Mutating an antibody Fv against an SseB family protein

Target, an SseB family protein from Carbonactinospora thermoautotrophica, whose residues carry no prefix: MSETGPEGLQNSMEAALARLVDGGDHLEFLQALAGSEVLLPQPEGHGEQTVLPIMQEQDGQQFIPAFTSTERLAEAGLADQEVVAVGGAELGAHWPADPLPLTLNPGSEISVAVPPEAMRALPNLLGS

Starting Fv, with heavy (H:) and light (L:) chains each numbered sequentially: VH: QVQLQQSGSELVRPGASVKLSCKASGYTFTRYAMHWVKQRPGQGLEWIGTIFPRNGKIYYDEKFKNKATLTVDTSSSTAFMQLSSLTSEDSAVYFCTRTLGGQTLSERLDYWGQGTLVTVSA VL: QAVVTQESALTTSPGETVTLTCRSSTGTVYELLFANWVQEKPDHFFTGLIGDFFERVPGVPARFSGSLIGHKAALTITGAQTEDESVYFCALRHDNILVFGGGTKLTVL

Here is the predicted structure of the unmutated complex.
């Protein structure tokens, strides 16, 4: 049985995510995301521009993955994956019009899907 | 085929207690928060409280903290609400409804139980 | 405790567009992103229409949509049908508390 307590959490963003999963306030979580950096996997040969990669769930639904720590990347089998750290508010400011959700830590017990409208709201929550 | 099947109507005396049930089927019970809502005739809806079956966390409306007690039995996928020290003000239809907890920010009050009528009669 | 305010009643006709609104006495604009809309049909039959972030509940007709208009959450019915005659409640989340509005009775004549 895997640990679900605080010893498995790597930073304050993961703590906020764990609280959300356990019934925490959604606005509190969005404020934390706006003020935090997340890790975006970058495809090979991406050049100098940050790319929003697309992954697919087993049911065919598509999403943009992001990770709250290198440990979550490793759990997803992406330990050697090139990543870029991006602030949540910055990511939201540039969220594409073609609306895929962001999924934090896909496949993890501390995973959440963030709808496009929530992502676009993040710049307005920074500094709240 | 999500269903929230509520227990049958109750006719009770003032001062008694009653325990209402809401049996969930067609989904993973522990992934969803369960909400309890009161509706008196000709009145709007009053939120009573919310229970998260995964960890047992509960939030109550202040008006119901000393009236309602929320519990769950995860092995039977059933939520319960006990109403204590009943008065005529507690005569109402009581509903359970769910939202997805913790797996997505996009929650919704999508499914509702059919309601349980409680009548408090002297 | 926050007060959630809706129009008490609205009248429309088949084919018209009608908008119901919902505001909070203490909520920020951002909390309106979590507004839920619920329909009460006769005999206390409740169903969800619109969830968080204006997402339509699966199976709900496309004529129902949620949005923000100024400092209010809004439910718009584009091309109202006679079967849309119902009471509509909004529910807002505020500090882990769920607060229902008083409901809007929609009459379709």
């Amino acid at each position: 049985m895997s640990e679900t307590g605080p010893e498995g959490l790597q930073n304050s963003m993961e703590a906020a995510l764990a609280r959300l999963v356990d019934g925490g306030d959604h606005l509190e979580f969005l404020q934390a995301l706006a003020g935090s950096e997340v890790l975006l996997p970058q495809p090979e040969g991406h050049g100098e521009q940050t790319v929003l990669p697309i992954m697919q769930e087993q049911d065919g639904q598509q999403f943009i993955p992001a990770f709250t720590s290198t440990e979550r990347l490793a759990e997803a089998g992406l330990a050697d994956q090139e990543v870029v750290a991006v602030g949540g508010a910055e990511l939201g400011a540039h969220w594409p019009a073609d609306p895929l959700p962001l999924t934090l830590n896909p496949g993890s017990e501390i995973s959440v899907a963030v709808p496009p409208e929530a992502m676009r709201a993040l710049p307005n929550l920074l500094g709240s | 085929q999500v269903q929230l099947q509520q227990s049958g109507s109750e006719l009770v005396r003032p001062g008694a207690s009653v325990k209402l049930s809401c049996k969930a089927s067609g989904y993973t019970f522990t992934r969803y928060a369960m909400h309890w809502v009161k509706q008196r005739p000709g009145q709007g809806l009053e939120w009573i409280g919310t229970i998260f079956p995964r960890n047992g966390k509960i939030y109550y409306d202040e008006k119901f903290k000393n009236k309602a007690t929320l519990t769950v039995d995860t092995s039977s996928s059933t939520a319960f609400m006990q109403l204590s020290s009943l008065t005529s003000e507690d005569s109402a239809v009581y509903f359970c409804t769910r939202t997805l907890g913790g797996q997505t920010l996009s929650e919704r009050l999508d499914y509702w139980g059919q309601g349980t009528l409680v009548t408090v009669s002297a | 405790q926050a007060v959630v305010t809706q129009e008490s009643a609205l009248t429309t006709s088949p084919g018209e567009t009608v908008t119901l609104t919902c505001r909070s006495s203490t909520g920020t604009v951002y909390e309106l992103l979590f507004a839920n809309w619920v329909q009460e049909k006769p005999d206390h039959f409740f169903t969800g229409l619109i969830g968080d972030f204006f997402e339509r509940v699966p199976g709900v007709p496309a004529r129902f949509s949620g949005s923000l208009i100024g400092h209010k959450a809004a439910l718009t019915i584009t091309g109202a049908q006679t079967e849309d005659e119902s009471v509509y409640f909004c529910a807002l989340r505020h500090d882990n508390i769920l607060v229902f509005g008083g409901g809007t009775k929609l009459t379709v004549l």

All structures and binding effects here are predicted by computation, and none has been measured.

1. H:F52S + H:T104F is predicted to impair binding. It removes an aromatic ring from CDR-H2 and adds one to CDR-H3. Neither this candidate nor the starting Fv settles into a reliable pose, so contacts cannot explain the difference. The starting Fv remains the working design.

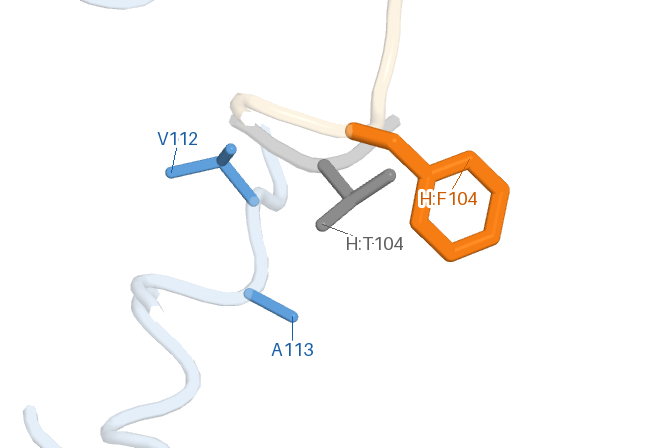
H:T104F near target Val112 and Ala113, with the old side chain gray, the new one orange and target residues blue. The close-ups each come from a single predicted structure, whose polar contacts are dashed; the text follows the consensus of the predictions, so the two can differ.

2. For H:Q103Y + L:R93Q, the predicted effect is negative. An amide in CDR-H3 becomes a bulky phenol, and CDR-L3 gives up a positive charge. The Fv's placement is still uncertain, leaving the cause unknown, and both mutations are dropped.

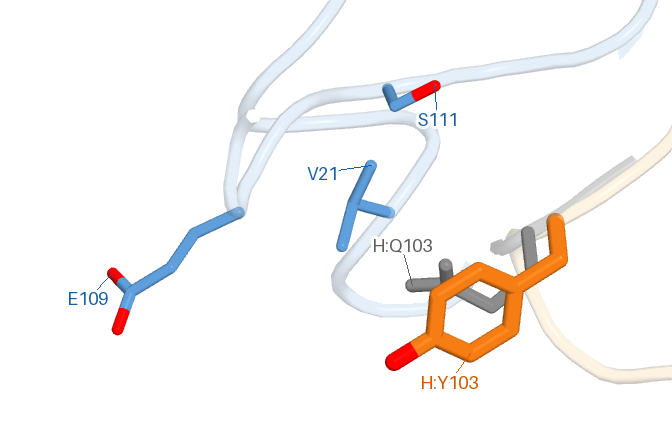
H:Q103Y with target Val21, Glu109 and Ser111.

3. L:E31D + L:F34Y is predicted to leave binding about the same. Both CDR-L1 mutations are conservative, shortening an acid and adding a hydroxyl to a ring. No dependable pose emerges, and the working design is unchanged.

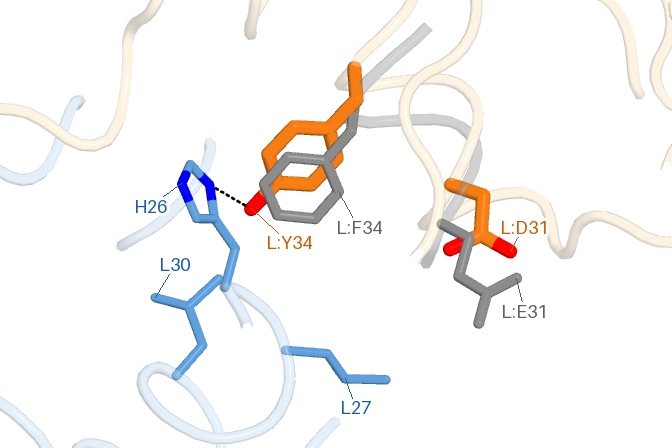
L:E31D + L:F34Y with target His26, Leu27 and Leu30.

4. H:R54K + H:E107Q is expected to hurt. CDR-H2 keeps its positive charge on a group with fewer hydrogen-bond donors, while CDR-H3 loses an acid. There is no trustworthy interface to interpret, and the pair is set aside.

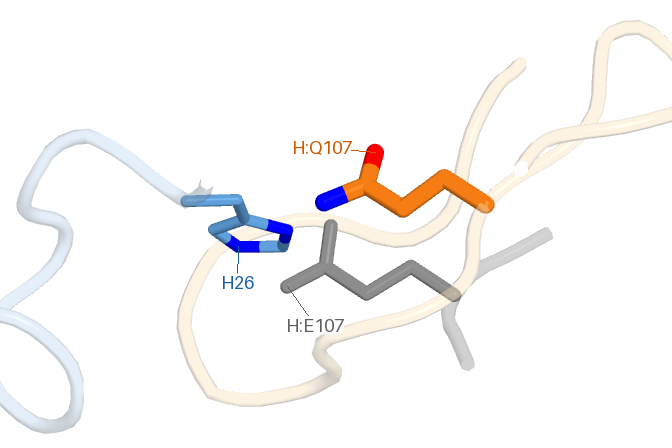
H:E107Q and target His26.

5. H:G102N + H:T104L gives a predicted loss. Within CDR-H3, a flexible glycine gains an amide and a small hydroxyl-bearing residue becomes larger and hydrophobic. The pose remains unresolved, and the loss cannot be assigned to either mutation. The starting Fv stays.

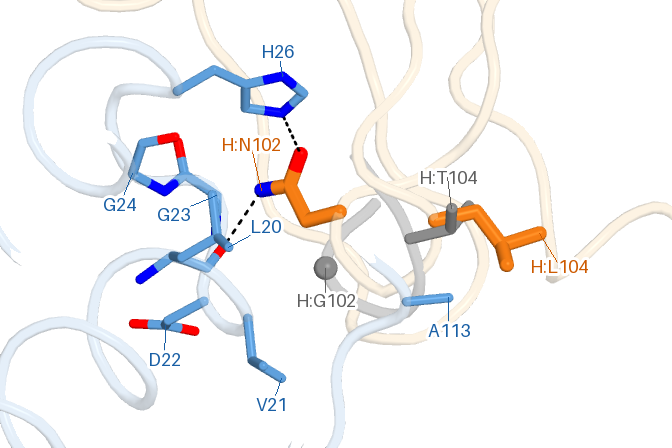
H:G102N + H:T104L with target Leu20 through Gly24, His26 and Ala113.

6. H:Q103F + H:L105Y is predicted to be harmful. Two aromatic rings enter CDR-H3 without giving the Fv a defined position on the target, and neither is kept. Both candidates with a ring at H:103 have fared worse, though each carries another mutation.

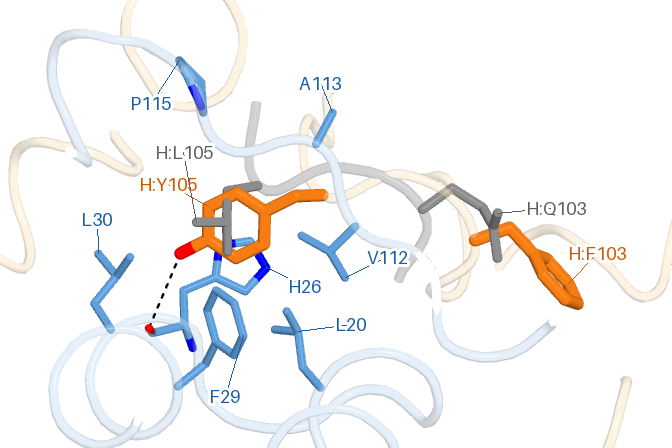
H:Q103F + H:L105Y with target residues including His26, Phe29, Leu30 and Ala113.

7. H:L105V + L:Y30D is predicted to improve binding. A credible pose appears where there was none. In CDR-H3, H:Val105 nestles against Phe29, Leu30, Val114 and Pro115, while its backbone hydrogen-bonds to His26 and to the backbone of Ala113. In CDR-L1, L:Asp30 rests against Leu27 and Leu125 and hydrogen-bonds to Ser128. Valine may fill the hydrophobic patch while letting the main chain approach the target strand more closely than leucine allows, but the two mutations cannot be credited separately. This becomes the working design.

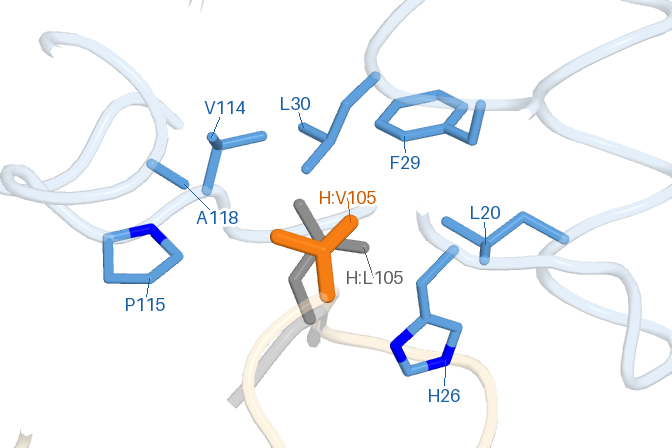
H:L105V with target residues including His26, Phe29, Leu30, Val114 and Pro115.

8. The predicted effect of H:G102A + L:L33M is negative. In the working design, H:Gly102 only grazes Leu20, Val21 and Val112, and L:Leu33 in CDR-L1 just reaches Ala121. With the added methyl and the longer methionine, the pose becomes uncertain again. Such faint contacts do not explain why, and the mutations are discarded.

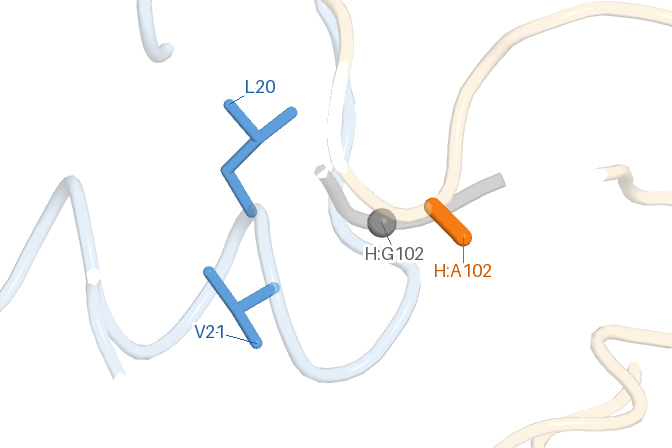
H:G102A beside target Leu20 and Val21.

9. H:G102D + L:F34L is predicted to impair binding. L:Phe34 had been lying against His26, Leu27 and Leu30, a helical surface that leucine may cover less well than a flat ring. Aspartate meanwhile brings a charge to where H:Gly102 brushed hydrophobic side chains. Either could account for the loss of a reliable pose, and neither is carried forward.

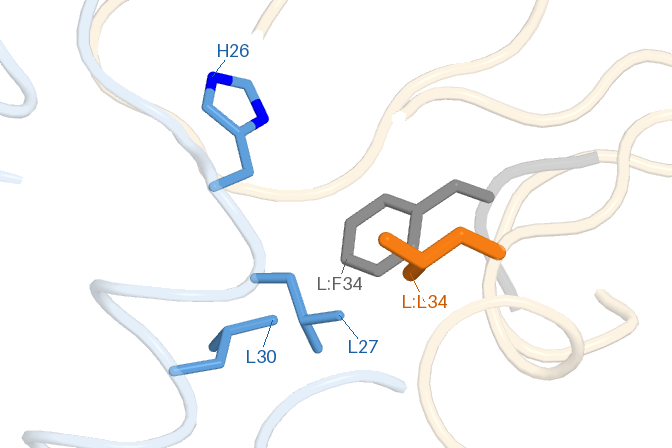
L:F34L with target His26, Leu27 and Leu30.

10. H:R54Y + L:D30T brings a large predicted loss. H:Arg54 had only slight contact with Val21, whereas L:Asp30 met Leu27 and Leu125 and hydrogen-bonded to Ser128. The candidate has no well-defined pose. Threonine may be a poor substitute for the carboxylate, or the new CDR-H2 ring may fit badly. The working design stands.

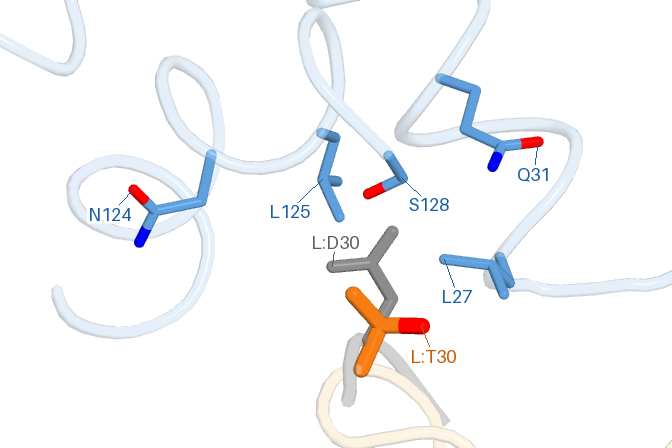
L:D30T with target Leu27, Gln31, Asn124, Leu125 and Ser128.

11. H:V105G + L:F53N is expected to hurt badly. Glycine removes the side chain that sat against Phe29, Leu30, Val114 and Pro115, and may loosen the backbone that bonded to Ala113. In CDR-L2, a small polar amide replaces the ring that covered Leu30, Glu117 and Ala118. Stripping two hydrophobic contacts around Leu30 plausibly explains why the Fv can no longer be placed reliably. Both mutations are rejected.

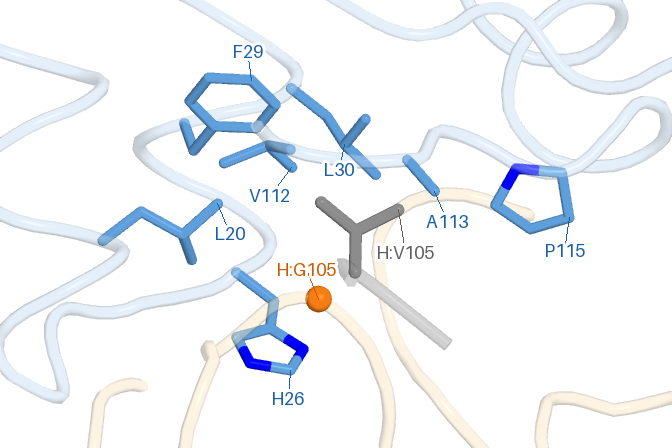
H:V105G laid onto the earlier design's pose, with target residues including His26, Phe29, Leu30 and Ala113.

12. L:F53L + L:N96F is predicted to be very harmful. Leucine keeps L:53 hydrophobic but lacks the broad face that phenylalanine presented to Leu30, Glu117 and Ala118. In CDR-L3, L:Asn96 had skimmed Gly23, Gly24 and Asp25, a loop with exposed polar groups that phenylalanine cannot hydrogen-bond to through its side chain. The pose is again in doubt, possibly for both reasons, and the working design is retained.

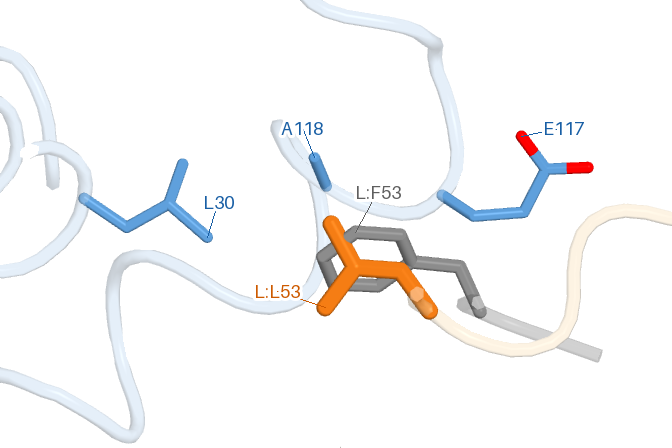
L:F53L with target Leu30, Glu117 and Ala118.

13. H:G101D + H:T104N yields a predicted gain. H:101 has no persistent target contact as glycine or aspartate, and H:104 trades threonine's hydrogen bond to the Ala113 backbone for light contact with His26 and Ala113. The mutated residues' own contacts therefore do not explain the result.

Elsewhere, H:Gln103 now packs against Val21, H:Val105 gains packing with His26 but loses it with Pro115, and L:Glu55 meets Glu117. L:Asp95 also no longer lies close to the like-charged Asp25. A small shift in how the Fv sits may be responsible. Both mutations enter the working design.

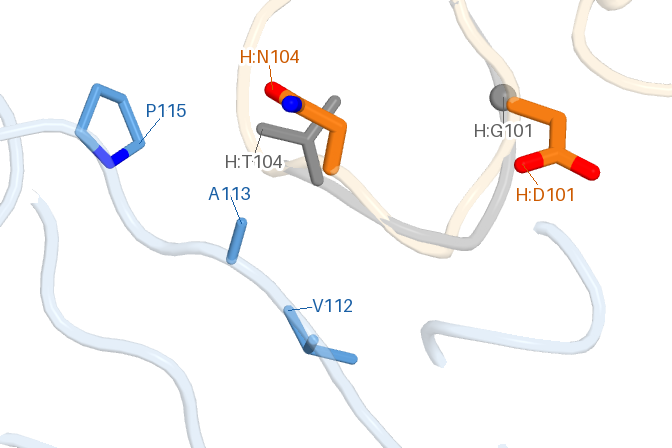
H:G101D + H:T104N with target Val112, Ala113 and Pro115.

14. H:G102N + H:N104T is predicted to improve binding greatly. Where glycine made only glancing contacts, H:Asn102 hydrogen-bonds to His26 and to the backbones of Leu20 and Gly24, and packs against Leu20 and Gly23. The restored H:Thr104 lightly touches His26, Ala113 and Pro115. Nearby, H:Asn55 switches its hydrogen bond from Asp22 to the Val21 backbone, H:Lys57 leans on Asp22, and L:Asn96 bonds to the Gly23 backbone.

An amide both donates and accepts hydrogen bonds, which suits the exposed main chain where the target helix runs into a loop. This makes H:Asn102 the likelier contributor, although it is not tested alone. The same mutation was part of a predicted loss in candidate 5, with H:Leu104 and without the later mutations, so any benefit appears to depend on context. This candidate becomes the working design.

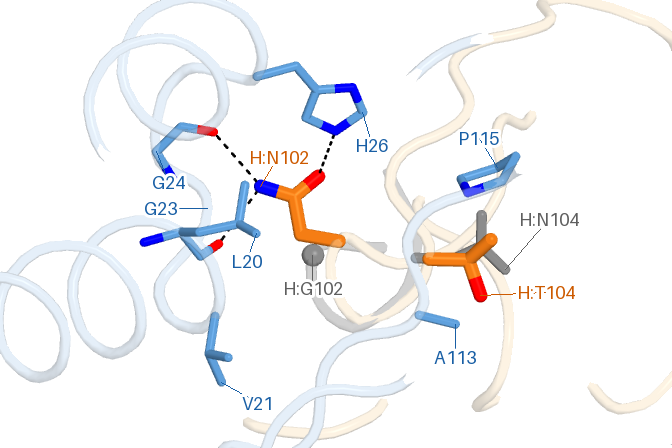
H:G102N + H:N104T with target residues including Leu20, Gly23, Gly24, His26 and Ala113.

15. For H:N55G + L:F34W, the predicted effect is strongly negative. L:Trp34 keeps phenylalanine's contacts with His26, Leu27 and Leu30. H:Gly55, however, loses the hydrogen bond to the Val21 backbone and has no lasting contact, and H:Lys57 comes away from Asp22. This points toward a weakened CDR-H2 grip, though the larger indole may also carry a cost. Neither mutation is adopted.

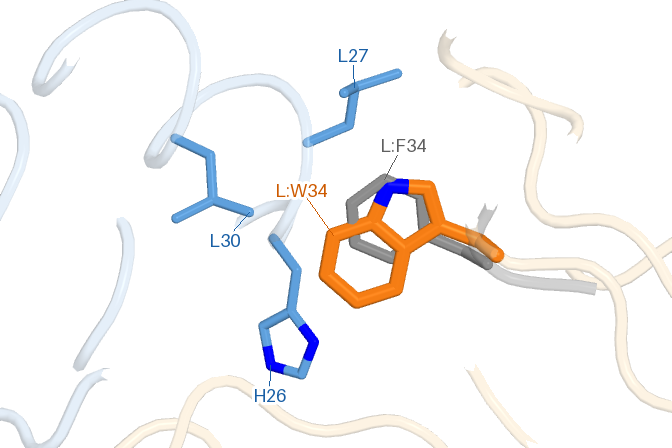
L:F34W with target His26, Leu27 and Leu30.

16. L:F34W + L:F53V results in a large predicted loss. L:Trp34 now meets His26 and Leu30 but not Leu27. L:Val53 holds none of the contacts that phenylalanine made with Leu30, Glu117, Ala118 and Ala121, and L:Glu55 stops packing against Glu117. Valine is probably too short to bridge the two target helices. Every replacement of L:Phe53 has accompanied a large predicted loss, though always with a second mutation. The working design is kept.

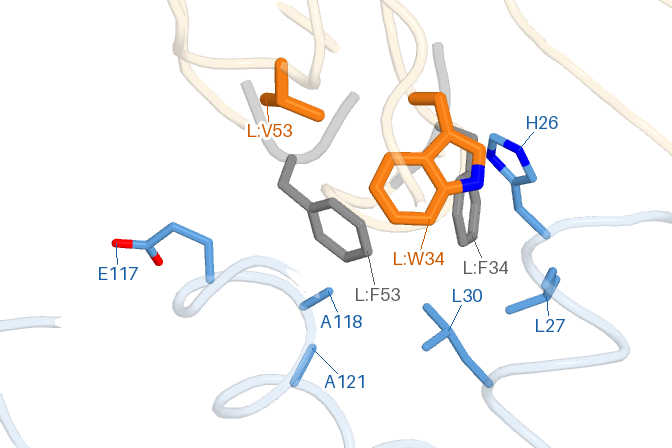
L:F34W + L:F53V with target His26, Leu27, Leu30, Glu117, Ala118 and Ala121.

The best design overall is candidate 14, which carries H:G101D + H:G102N + H:L105V + L:Y30D. It has a confidently modelled interface and is predicted to bind far better than the starting Fv.

Its sequence: VH: QVQLQQSGSELVRPGASVKLSCKASGYTFTRYAMHWVKQRPGQGLEWIGTIFPRNGKIYYDEKFKNKATLTVDTSSSTAFMQLSSLTSEDSAVYFCTRTLDNQTVSERLDYWGQGTLVTVSA VL: QAVVTQESALTTSPGETVTLTCRSSTGTVDELLFANWVQEKPDHFFTGLIGDFFERVPGVPARFSGSLIGHKAALTITGAQTEDESVYFCALRHDNILVFGGGTKLTVL

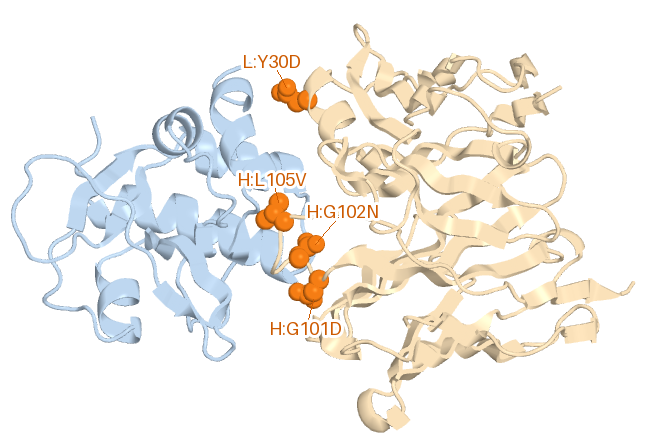
The whole final complex, with the target pale blue, the Fv pale orange and side chains that differ from the start as orange spheres.

Against this target, the predictions favor close hydrophobic packing around Leu30. Compact H:Val105 fits against His26, Phe29 and Leu30, while the rings of L:Phe34 and L:Phe53 extend the coverage to Leu27, Glu117, Ala118 and Ala121. L:Asp30 borders this patch at Leu27 and Leu125.

They also favor polar side chains that reach the target's main chain. H:Asn102 bonds to Leu20 and Gly24, H:Arg54 and H:Asn55 to Val21, H:Tyr59 to Asp22, and L:Asn96 to Gly23, against which H:Phe52 also packs. H:Gln103 reaches the backbones of Glu109 and Ser111, and both it and H:Val105 pair their own backbones with that of Ala113.

The predictions argue against shrinking L:Phe53, replacing L:Phe34 with leucine or tryptophan, putting glycine at H:55 or H:105, and adding aromatic bulk at H:54, H:103 through H:105 or L:96. Acids near the target's acids deserve caution, although the best design tolerates L:Glu55 beside Glu117. Because the mutations all came in pairs, these preferences are inferences rather than isolated effects.